Client: The target is a DUF6156 family protein from Pseudacidovorax, possibly just one domain of it: MNESAQSGLRYFSSYSGRGLPLRLVGELPPEAIAHRNTCFRASYDEAGRPLCIEKLVYGAVEMRYDYRWAADGALAGVTVSEEGEAPRELVLG

The starting antibody Fv is: VH: EVQLVESGGGLVQPGGSLRLSCATSGFTFSDYWMSWVRQAPGKGLVWIGEVNPDGEITNYTPSLKDQFTISRDNAKNTLYLQMNSLRAEDTAVYYCTRLAGLLEDLVPGSLGYWGQGTLVTVSS VL: DIQMTQSPSSLSASVGDRVTITCRASQDIGYNLNWYQQKPGKAPKLLIYYAFILRSGVPSRFSGSGSGTDFTFTISSLQPEDIATYYCQQDESDVSTFGQGTKLEIK

Predicted complex (target, then binder):
């Protein structure tokens, strides 16, 4: 098993309306998660860049965003996955 | 089917006030950012502002901020534009728009759905 | 505010022509540029978002390119139903702005 620095999962109530990657807002403490029908779950690398963002509805992943980063820190792409659909890809560079 | 239907337009005197409504259906209204855009007769599109899903965050074109207020009522699936101190240059068709959300597009934020507009005429 | 300047303001072309419209932003907006079509008497319709992504259901003769400050909208082979005014819009900022529009007519 590789040991690596862990970006903990963080939970948020919403997103800012625009942008790539998604900018999440309204970070939730663990006790608040059980009281919501909808939230966002995210993981980040050590530089604070998002790696994966998931929209949860009633505990199920409705949407998943997987971000790829170039060595210079620029966003290189995103894969968007929706339950029951083929993944969609955007390549940026 | 997503529907956005504006109402409340009409003739108003300079200095007057008017509240526009946008009735929505065919989507979960409380999940989406909403926006207002206007267009004076024969002129281009002018972005007015936007409001987030829960109604707590608004952004406005700075020159219109003191005159216009965007709000929403999620229980009624309705977006509002309050317009005050109206002047002749505020004569326009006013469009309700919904920002692209997470389910439909790869990148949120574009204005993917528009109503047919409501005409506001400011004239003495 | 970020200013958007479209060029040209109006354009006449023949059916089958390649049509190019440009949009320049006053500062770097990355790919955060959308293109809209508005036919007379109708609401605008989103064609392209994120500079180059074609909205589902939009004909493949429409395309967009560019990033940063300079953007191009192209119709590869003009059709009669493409008579419209075309607008670019930046959504990089929390305060969005449109270009002034380009009116496209058929010769």
């Amino acid at each position: 098993m590789n040991e690596s620095a862990q970006s903990g999962l963080r939970y948020f109530s919403s997103y800012s309306g625009r942008g790539l990657p998604l900018r999440l807002v309204g970070e939730l403490p663990p006790e608040a998660i059980a009281h919501r029908n909808t939230c966002f779950r995210a993981s980040y690398d050590e530089a604070g860049r998002p790696l994966c963002i998931e929209k949860l509805v009633y505990g199920a992943v409705e949407m998943r965003y997987d971000y790829r980063w170039a060595a210079d820190g620029a966003l290189a792409g995103v894969t968007v996955s929706e339950e029951g659909e083929a993944p969609r890809e955007l390549v940026l560079g | 089917e997503v529907q956005l239907v504006e109402s409340g337009g009409g003739l108003v005197q300079p200095g007057g006030s008017l509240r526009l409504s946008c009735a929505t259906s065919g989507f979960t209204f409380s999940d989406y950012w909403m926006s207002w855009v206007r267009q004076a007769p024969g002129k281009g599109l002018v972005w007015i502002g936007e409001v987030n899903p829960d109604g707590e965050i608004t952004n406005y074109t700075p020159s219109l901020k003191d005159q216009f207020t965007i709000s929403r009522d999620n229980a009624k699936n309705t977006l509002y534009l309050q317009m005050n101190s109206l002047r002749a240059e505020d004569t326009a068709v006013y469009y309700c728009t919904r920002l692209a959300g997470l389910l439909e597009d790869l990148v949120p934020g574009s204005l993917g759905y528009w109503g047919q507009g409501t005409l506001v005429t400011v004239s003495s | 505010d970020i200013q958007m300047t479209q060029s040209p303001s109006s354009l006449s072309a023949s059916v089958g022509d390649r049509v190019t419209i440009t949009c320049r932003a006053s500062q770097d907006i990355g790919y955060n540029l959308n293109w809209y079509q508005q036919k007379p008497g109708k609401a605008p319709k989103l064609l392209i978002y994120y500079a180059f992504i074609l909205r589902s259901g939009v004909p493949s003769r429409f395309s967009g390119s560019g990033s940063g400050t300079d953007f191009t909208f192209t119709i590869s082979s003009l059709q009669p139903e493409d008579i419209a005014t075309y607008y670019c819009q930046q959504d990089e900022s929390d305060v969005s702005t449109f270009g002034q529009g380009t009116k496209l007519e058929i010769k």

Where does it sit?

Consultant: On a patch of strands and loops. The target's Y15, L22, F40, M63, Y65, V80 and L90 offer hydrophobic surface beside a loop running from S16 to L20, which carries R18. Numbering is sequential along each chain. Binder residues are marked VH or VL, and unmarked ones belong to the target. All structures and outcomes here are a model's predictions, plausible but not verified by measurement.

Client: Each variant is compared with the best design so far, the reference. What does VH P108R do?

Consultant: It is predicted to impair binding severely. This CDR-H3 proline rests against Y15, R18 and L22, whereas the arginine variant has no reliable placement on the target. A long, positive side chain probably fits badly beside R18, and the loop loses proline's rigidity.

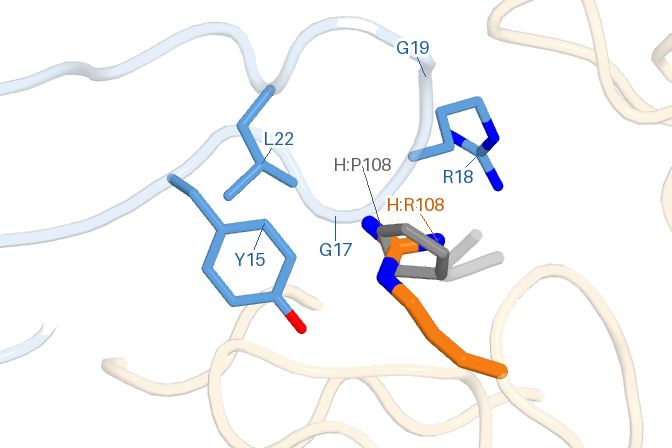
VH P108R is overlaid on the earlier pose near Y15, R18 and L22, with the old side chain gray, the new one orange and target residues blue. These views use one predicted model apiece and draw its polar contacts as dashes; the text goes by what most predictions agree on, which may be fewer bonds.

Client: What about VH T58I with VH A100V?

Consultant: The pair is predicted to improve binding and becomes the reference. VH position 58, in CDR-H2, has no stable target contact either way, and VH position 100, in CDR-H3, loses a faint touch on Y15. VL D91 gains packing against R18, but the contacts explain little, and neither mutation can be credited alone.

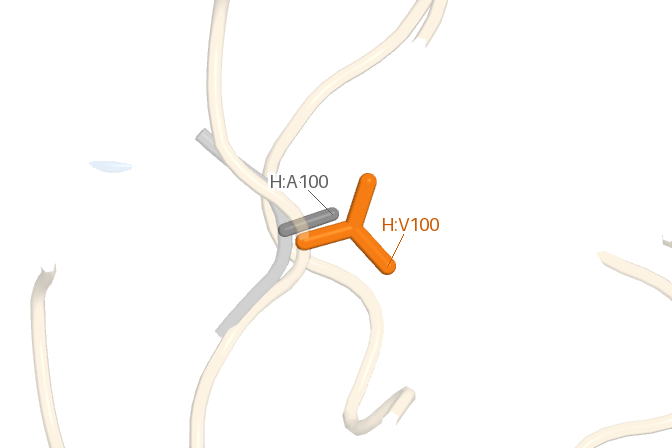
VH A100V is shown with no target residue near enough to draw.

Client: And VH G109A?

Consultant: This variant is predicted to bind much more weakly, so the glycine stays. It skims G17 and R18 from CDR-H3, while alanine brushes only R18. Despite some new packing nearby, VH W33 loses G17 and VL D91 loses its backbone hydrogen bond to R18. Even a methyl group may disturb the fit against this target loop.

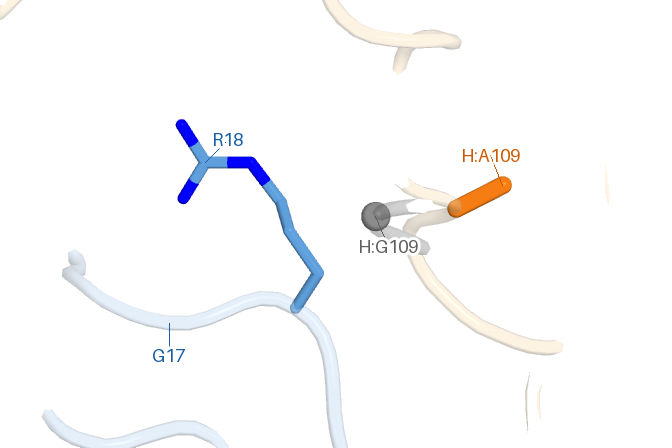
VH G109A is shown beside G17 and R18.

Client: How does VH V107I fare?

Consultant: It is computed to be favorable and is carried forward. Both side chains lie against L20 from CDR-H3, and the larger isoleucine may cover it better. That is uncertain, since VL F52 and VL I53 also lose their packing around L90.

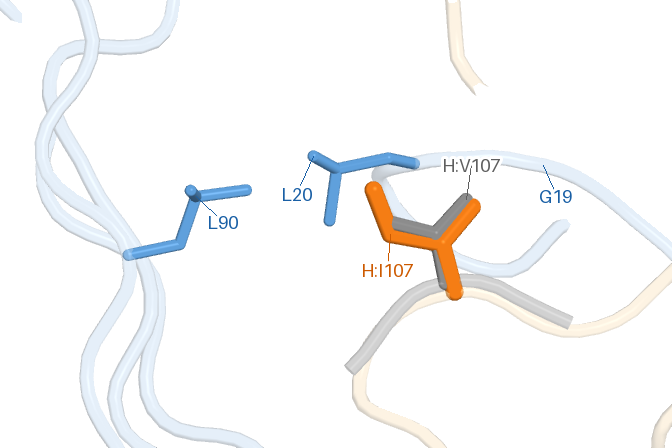
VH V107I is shown with G19, L20 and L90.

Client: What happens with VH P108T?

Consultant: It is far inferior by the score and is dropped. Proline's contacts with Y15, R18 and L22 give way to an uncertain pose. Threonine is small and neutral, so together with the arginine result this suggests that the ring's shape or backbone constraint matters.

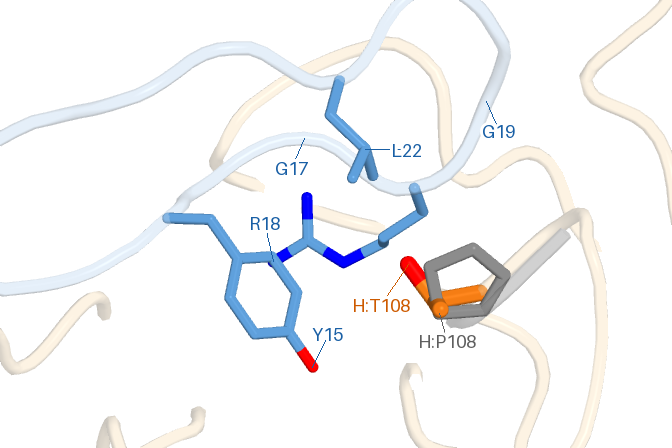
VH P108T is shown near Y15, R18 and L22.

Client: Suppose VH E50R is combined with VH D105W?

Consultant: That is predicted to diminish binding sharply, leaving the reference unchanged. VH E50 in CDR-H2 forms a salt bridge with R18, while VH D105 in CDR-H3 only grazes Y65 and R88. The variant has no dependable pose. Charge repulsion at R18 is plausible, but the bulky tryptophan could also be responsible.

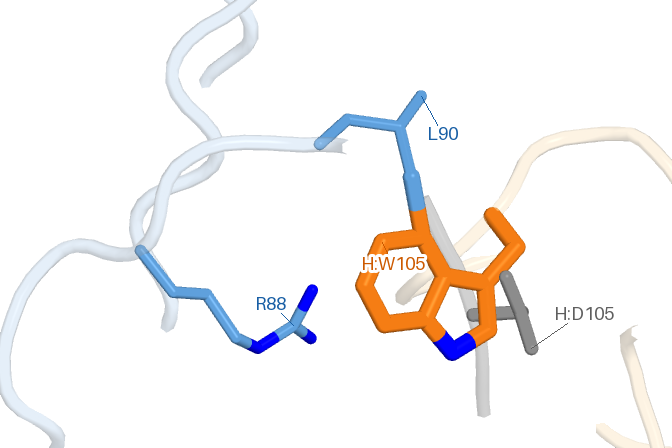
VH D105W is shown near R88 and L90.

Client: What does VH L106A do?

Consultant: Binding is predicted to be weaker, so it is not kept. This CDR-H3 leucine spans V80, R88 and L90, but alanine reaches only L90, probably leaving hydrophobic surface uncovered. VH W33 also loses a hydrogen bond to the Y15 backbone.

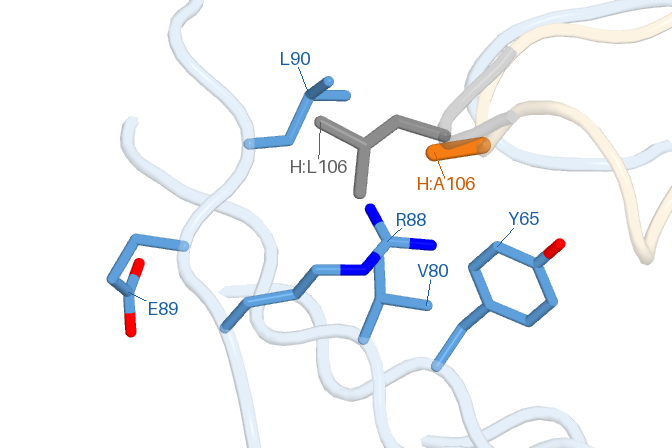
VH L106A is shown with V80, R88 and L90.

Client: And VH N52Y?

Consultant: It is computed to be highly unfavorable and is set aside. The CDR-H2 asparagine hydrogen-bonds to S14, and with tyrosine the model cannot place the antibody with confidence. The ring may be too large for this close polar contact.

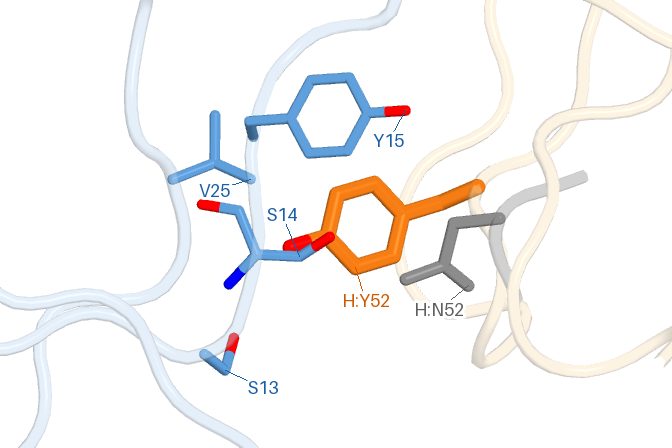
VH N52Y is shown near S13, S14, Y15 and V25.

Client: What about VH L106I?

Consultant: This one is predicted to boost binding, making it the new reference. Isoleucine keeps leucine's contacts with V80, R88 and L90 and adds E89, while VH L102 gains a backbone hydrogen bond to R88. Taken with the alanine result, this suggests that the spot needs hydrophobic bulk and suits isoleucine's branching.

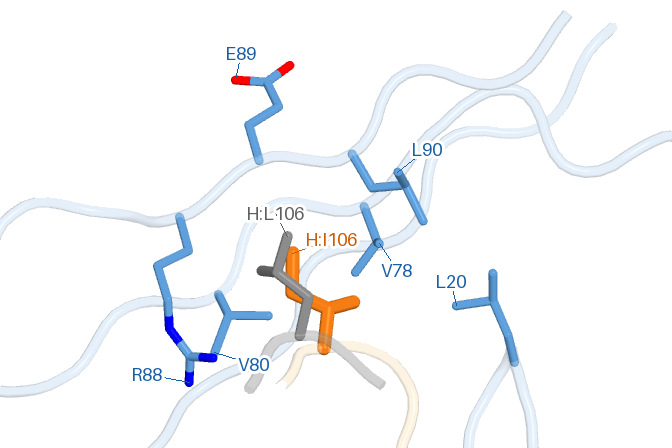
VH L106I is shown with V80, R88, E89 and L90.

Client: How do VH D105L and VL Y50H fare together?

Consultant: They are predicted to impair binding greatly, and neither is kept. In the reference, VH D105 lightly touches R88 and VL Y50, in CDR-L2, lies against L20. No trustworthy pose emerges for the variant. Histidine may cover L20 poorly, or the aspartate's charge may matter, but the effects cannot be separated.

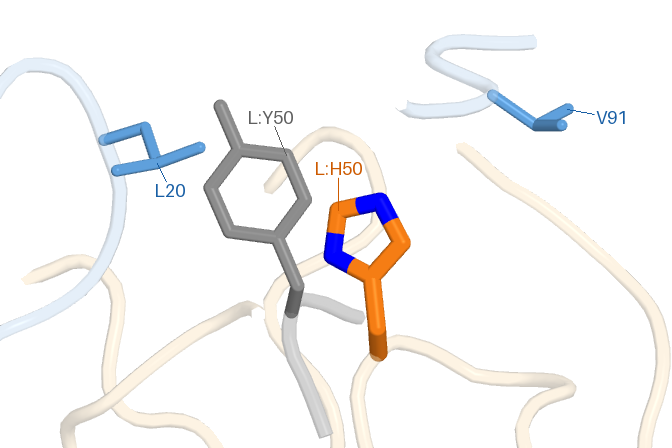
VL Y50H is shown near L20 and V91.

Client: And VH L102F with VL S93G?

Consultant: The variant is much inferior by the score, so the reference stands. VH L102 in CDR-H3 nestles among Y15, L22, F40 and M63. Phenylalanine adds K55 and Y65, and its backbone hydrogen bond goes to Y65 instead of R88. In CDR-L3, the new glycine turns a faint touch on R18 into a backbone hydrogen bond.

There are other gains, but VH W33 loses G17, VH I106 loses R88, and VH E56 loses its salt bridge to R36. The larger ring may shift the whole fit, though the glycine could contribute.

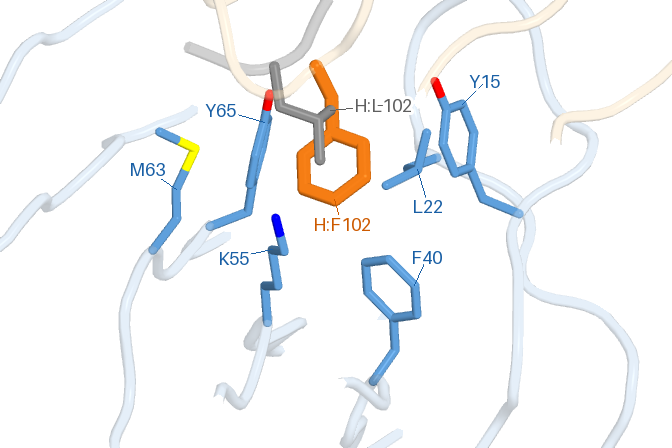
VH L102F is shown among Y15, L22, F40, K55, M63 and Y65.

Client: What does VH L102A do?

Consultant: It is predicted to bind far more weakly and is discarded. Leucine's packing on Y15, L22, F40 and M63 is replaced by no convincing pose. Alanine is probably too short to fill that hydrophobic hollow.

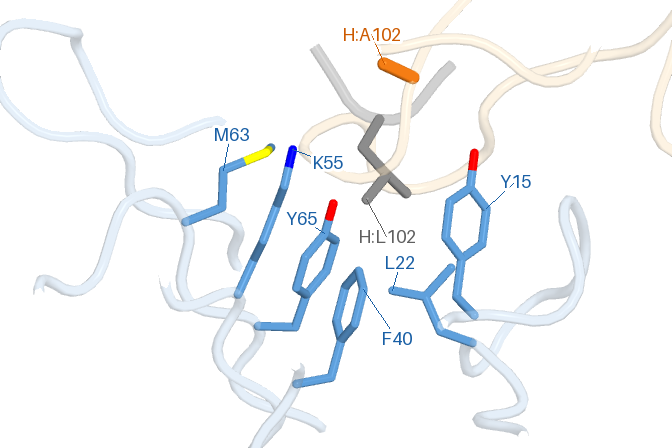
VH L102A is overlaid on the earlier pose near Y15, L22, F40 and M63.

Client: What about VH G109S with VL Y50P?

Consultant: The combination is computed to be strongly unfavorable and is not adopted. In this reference, VH G109 makes a backbone-to-backbone hydrogen bond with G17, while serine leans on R18 instead. The VL proline keeps only a trace of tyrosine's contact with L20. VL Y31 and VL N32 gain contacts, but VH bonds to S14, R36 and R88 disappear. Either mutation could be responsible, although the earlier alanine result makes the lost glycine a suspect.

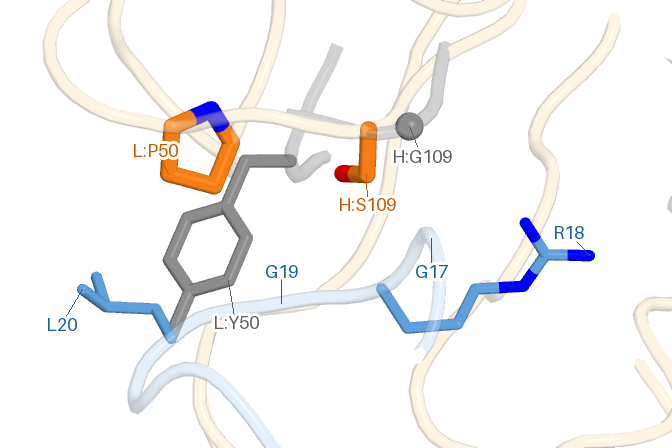
VH G109S and VL Y50P are shown with G17, R18, G19 and L20.

Client: And VH W33Y with VH G109M?

Consultant: A large drop in binding is predicted, so both are left out. VH W33 in CDR-H1 covers Y15, S16 and G17, and VH G109 bonds to the G17 backbone. The variant's placement is unreliable. Methionine probably crowds the target loop, and the tyrosine's own effect is unknown.

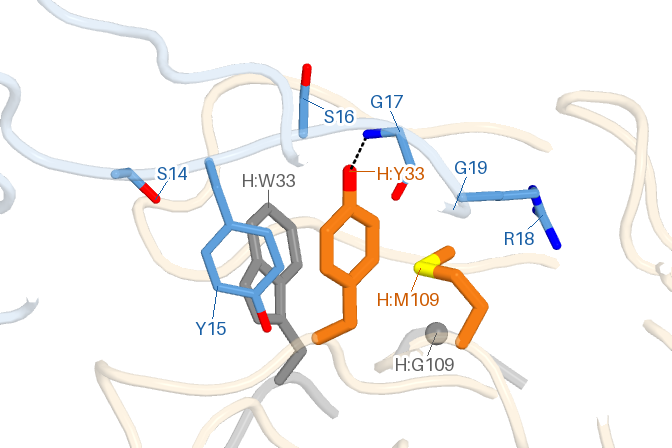
VH W33Y and VH G109M are shown along the target stretch from S14 to G19.

Client: What happens with VH L99Y and VH L103Q?

Consultant: These CDR-H3 mutations are predicted to diminish binding markedly, and the reference holds. Tyrosine replaces light contact with G17 and R18 by a hydrogen bond to R18, and VL D91 and VL S93 also gain contacts there. Glutamine, however, loses leucine's packing on M63 and finds no lasting partner. That loss may outweigh the gains, but neither mutation is tested alone.

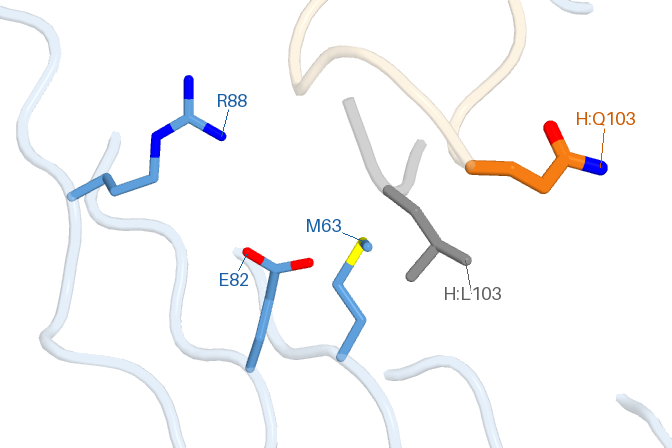
VH L103Q is shown near M63, E82 and R88.

Client: Which design is best overall?

Consultant: The one carrying VH T58I, A100V, L106I and V107I, which is predicted to bind far more tightly than the start, with a confidently modelled interface: VH: EVQLVESGGGLVQPGGSLRLSCATSGFTFSDYWMSWVRQAPGKGLVWIGEVNPDGEIINYTPSLKDQFTISRDNAKNTLYLQMNSLRAEDTAVYYCTRLVGLLEDIIPGSLGYWGQGTLVTVSS VL: DIQMTQSPSSLSASVGDRVTITCRASQDIGYNLNWYQQKPGKAPKLLIYYAFILRSGVPSRFSGSGSGTDFTFTISSLQPEDIATYYCQQDESDVSTFGQGTKLEIK

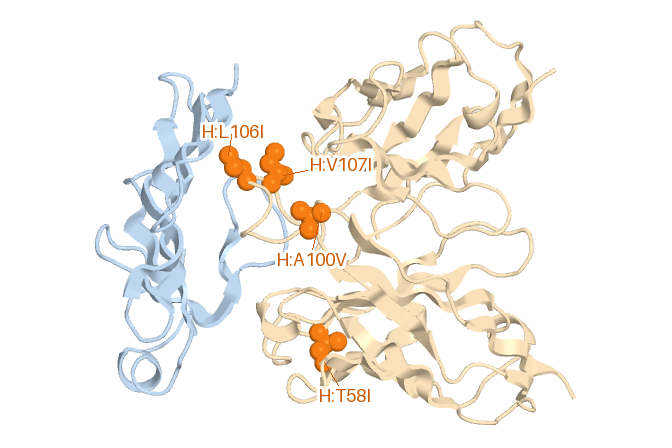
The final complex shows the target in pale blue, the binder in pale orange and the changed side chains as orange spheres.

Client: So what does this target want from a binder?

Consultant: The predictions favor a hydrophobic CDR-H3 with closely fitted side chains: leucine at VH 102 among Y15, L22, F40 and M63, isoleucine at VH 106 across V80, R88 and L90, and isoleucine at VH 107 against L20. They favor proline at VH 108 and glycine at VH 109 against the loop around G17 and R18, and asparagine at VH 52 for S14.

VH W33, VH L103 and VL Y50 add packing, and VH E50 pairs with R18, though these are only changed in combination. In the final model, VH D54 and VH E56 also form salt bridges with R36, as VL E92 does with R23.

The predictions argue against shrinking the hydrophobic anchors, replacing the proline or glycine, and putting bulk beside S14. Extra contacts alone are a poor guide, and the favored changes at the interface are small refinements of shape.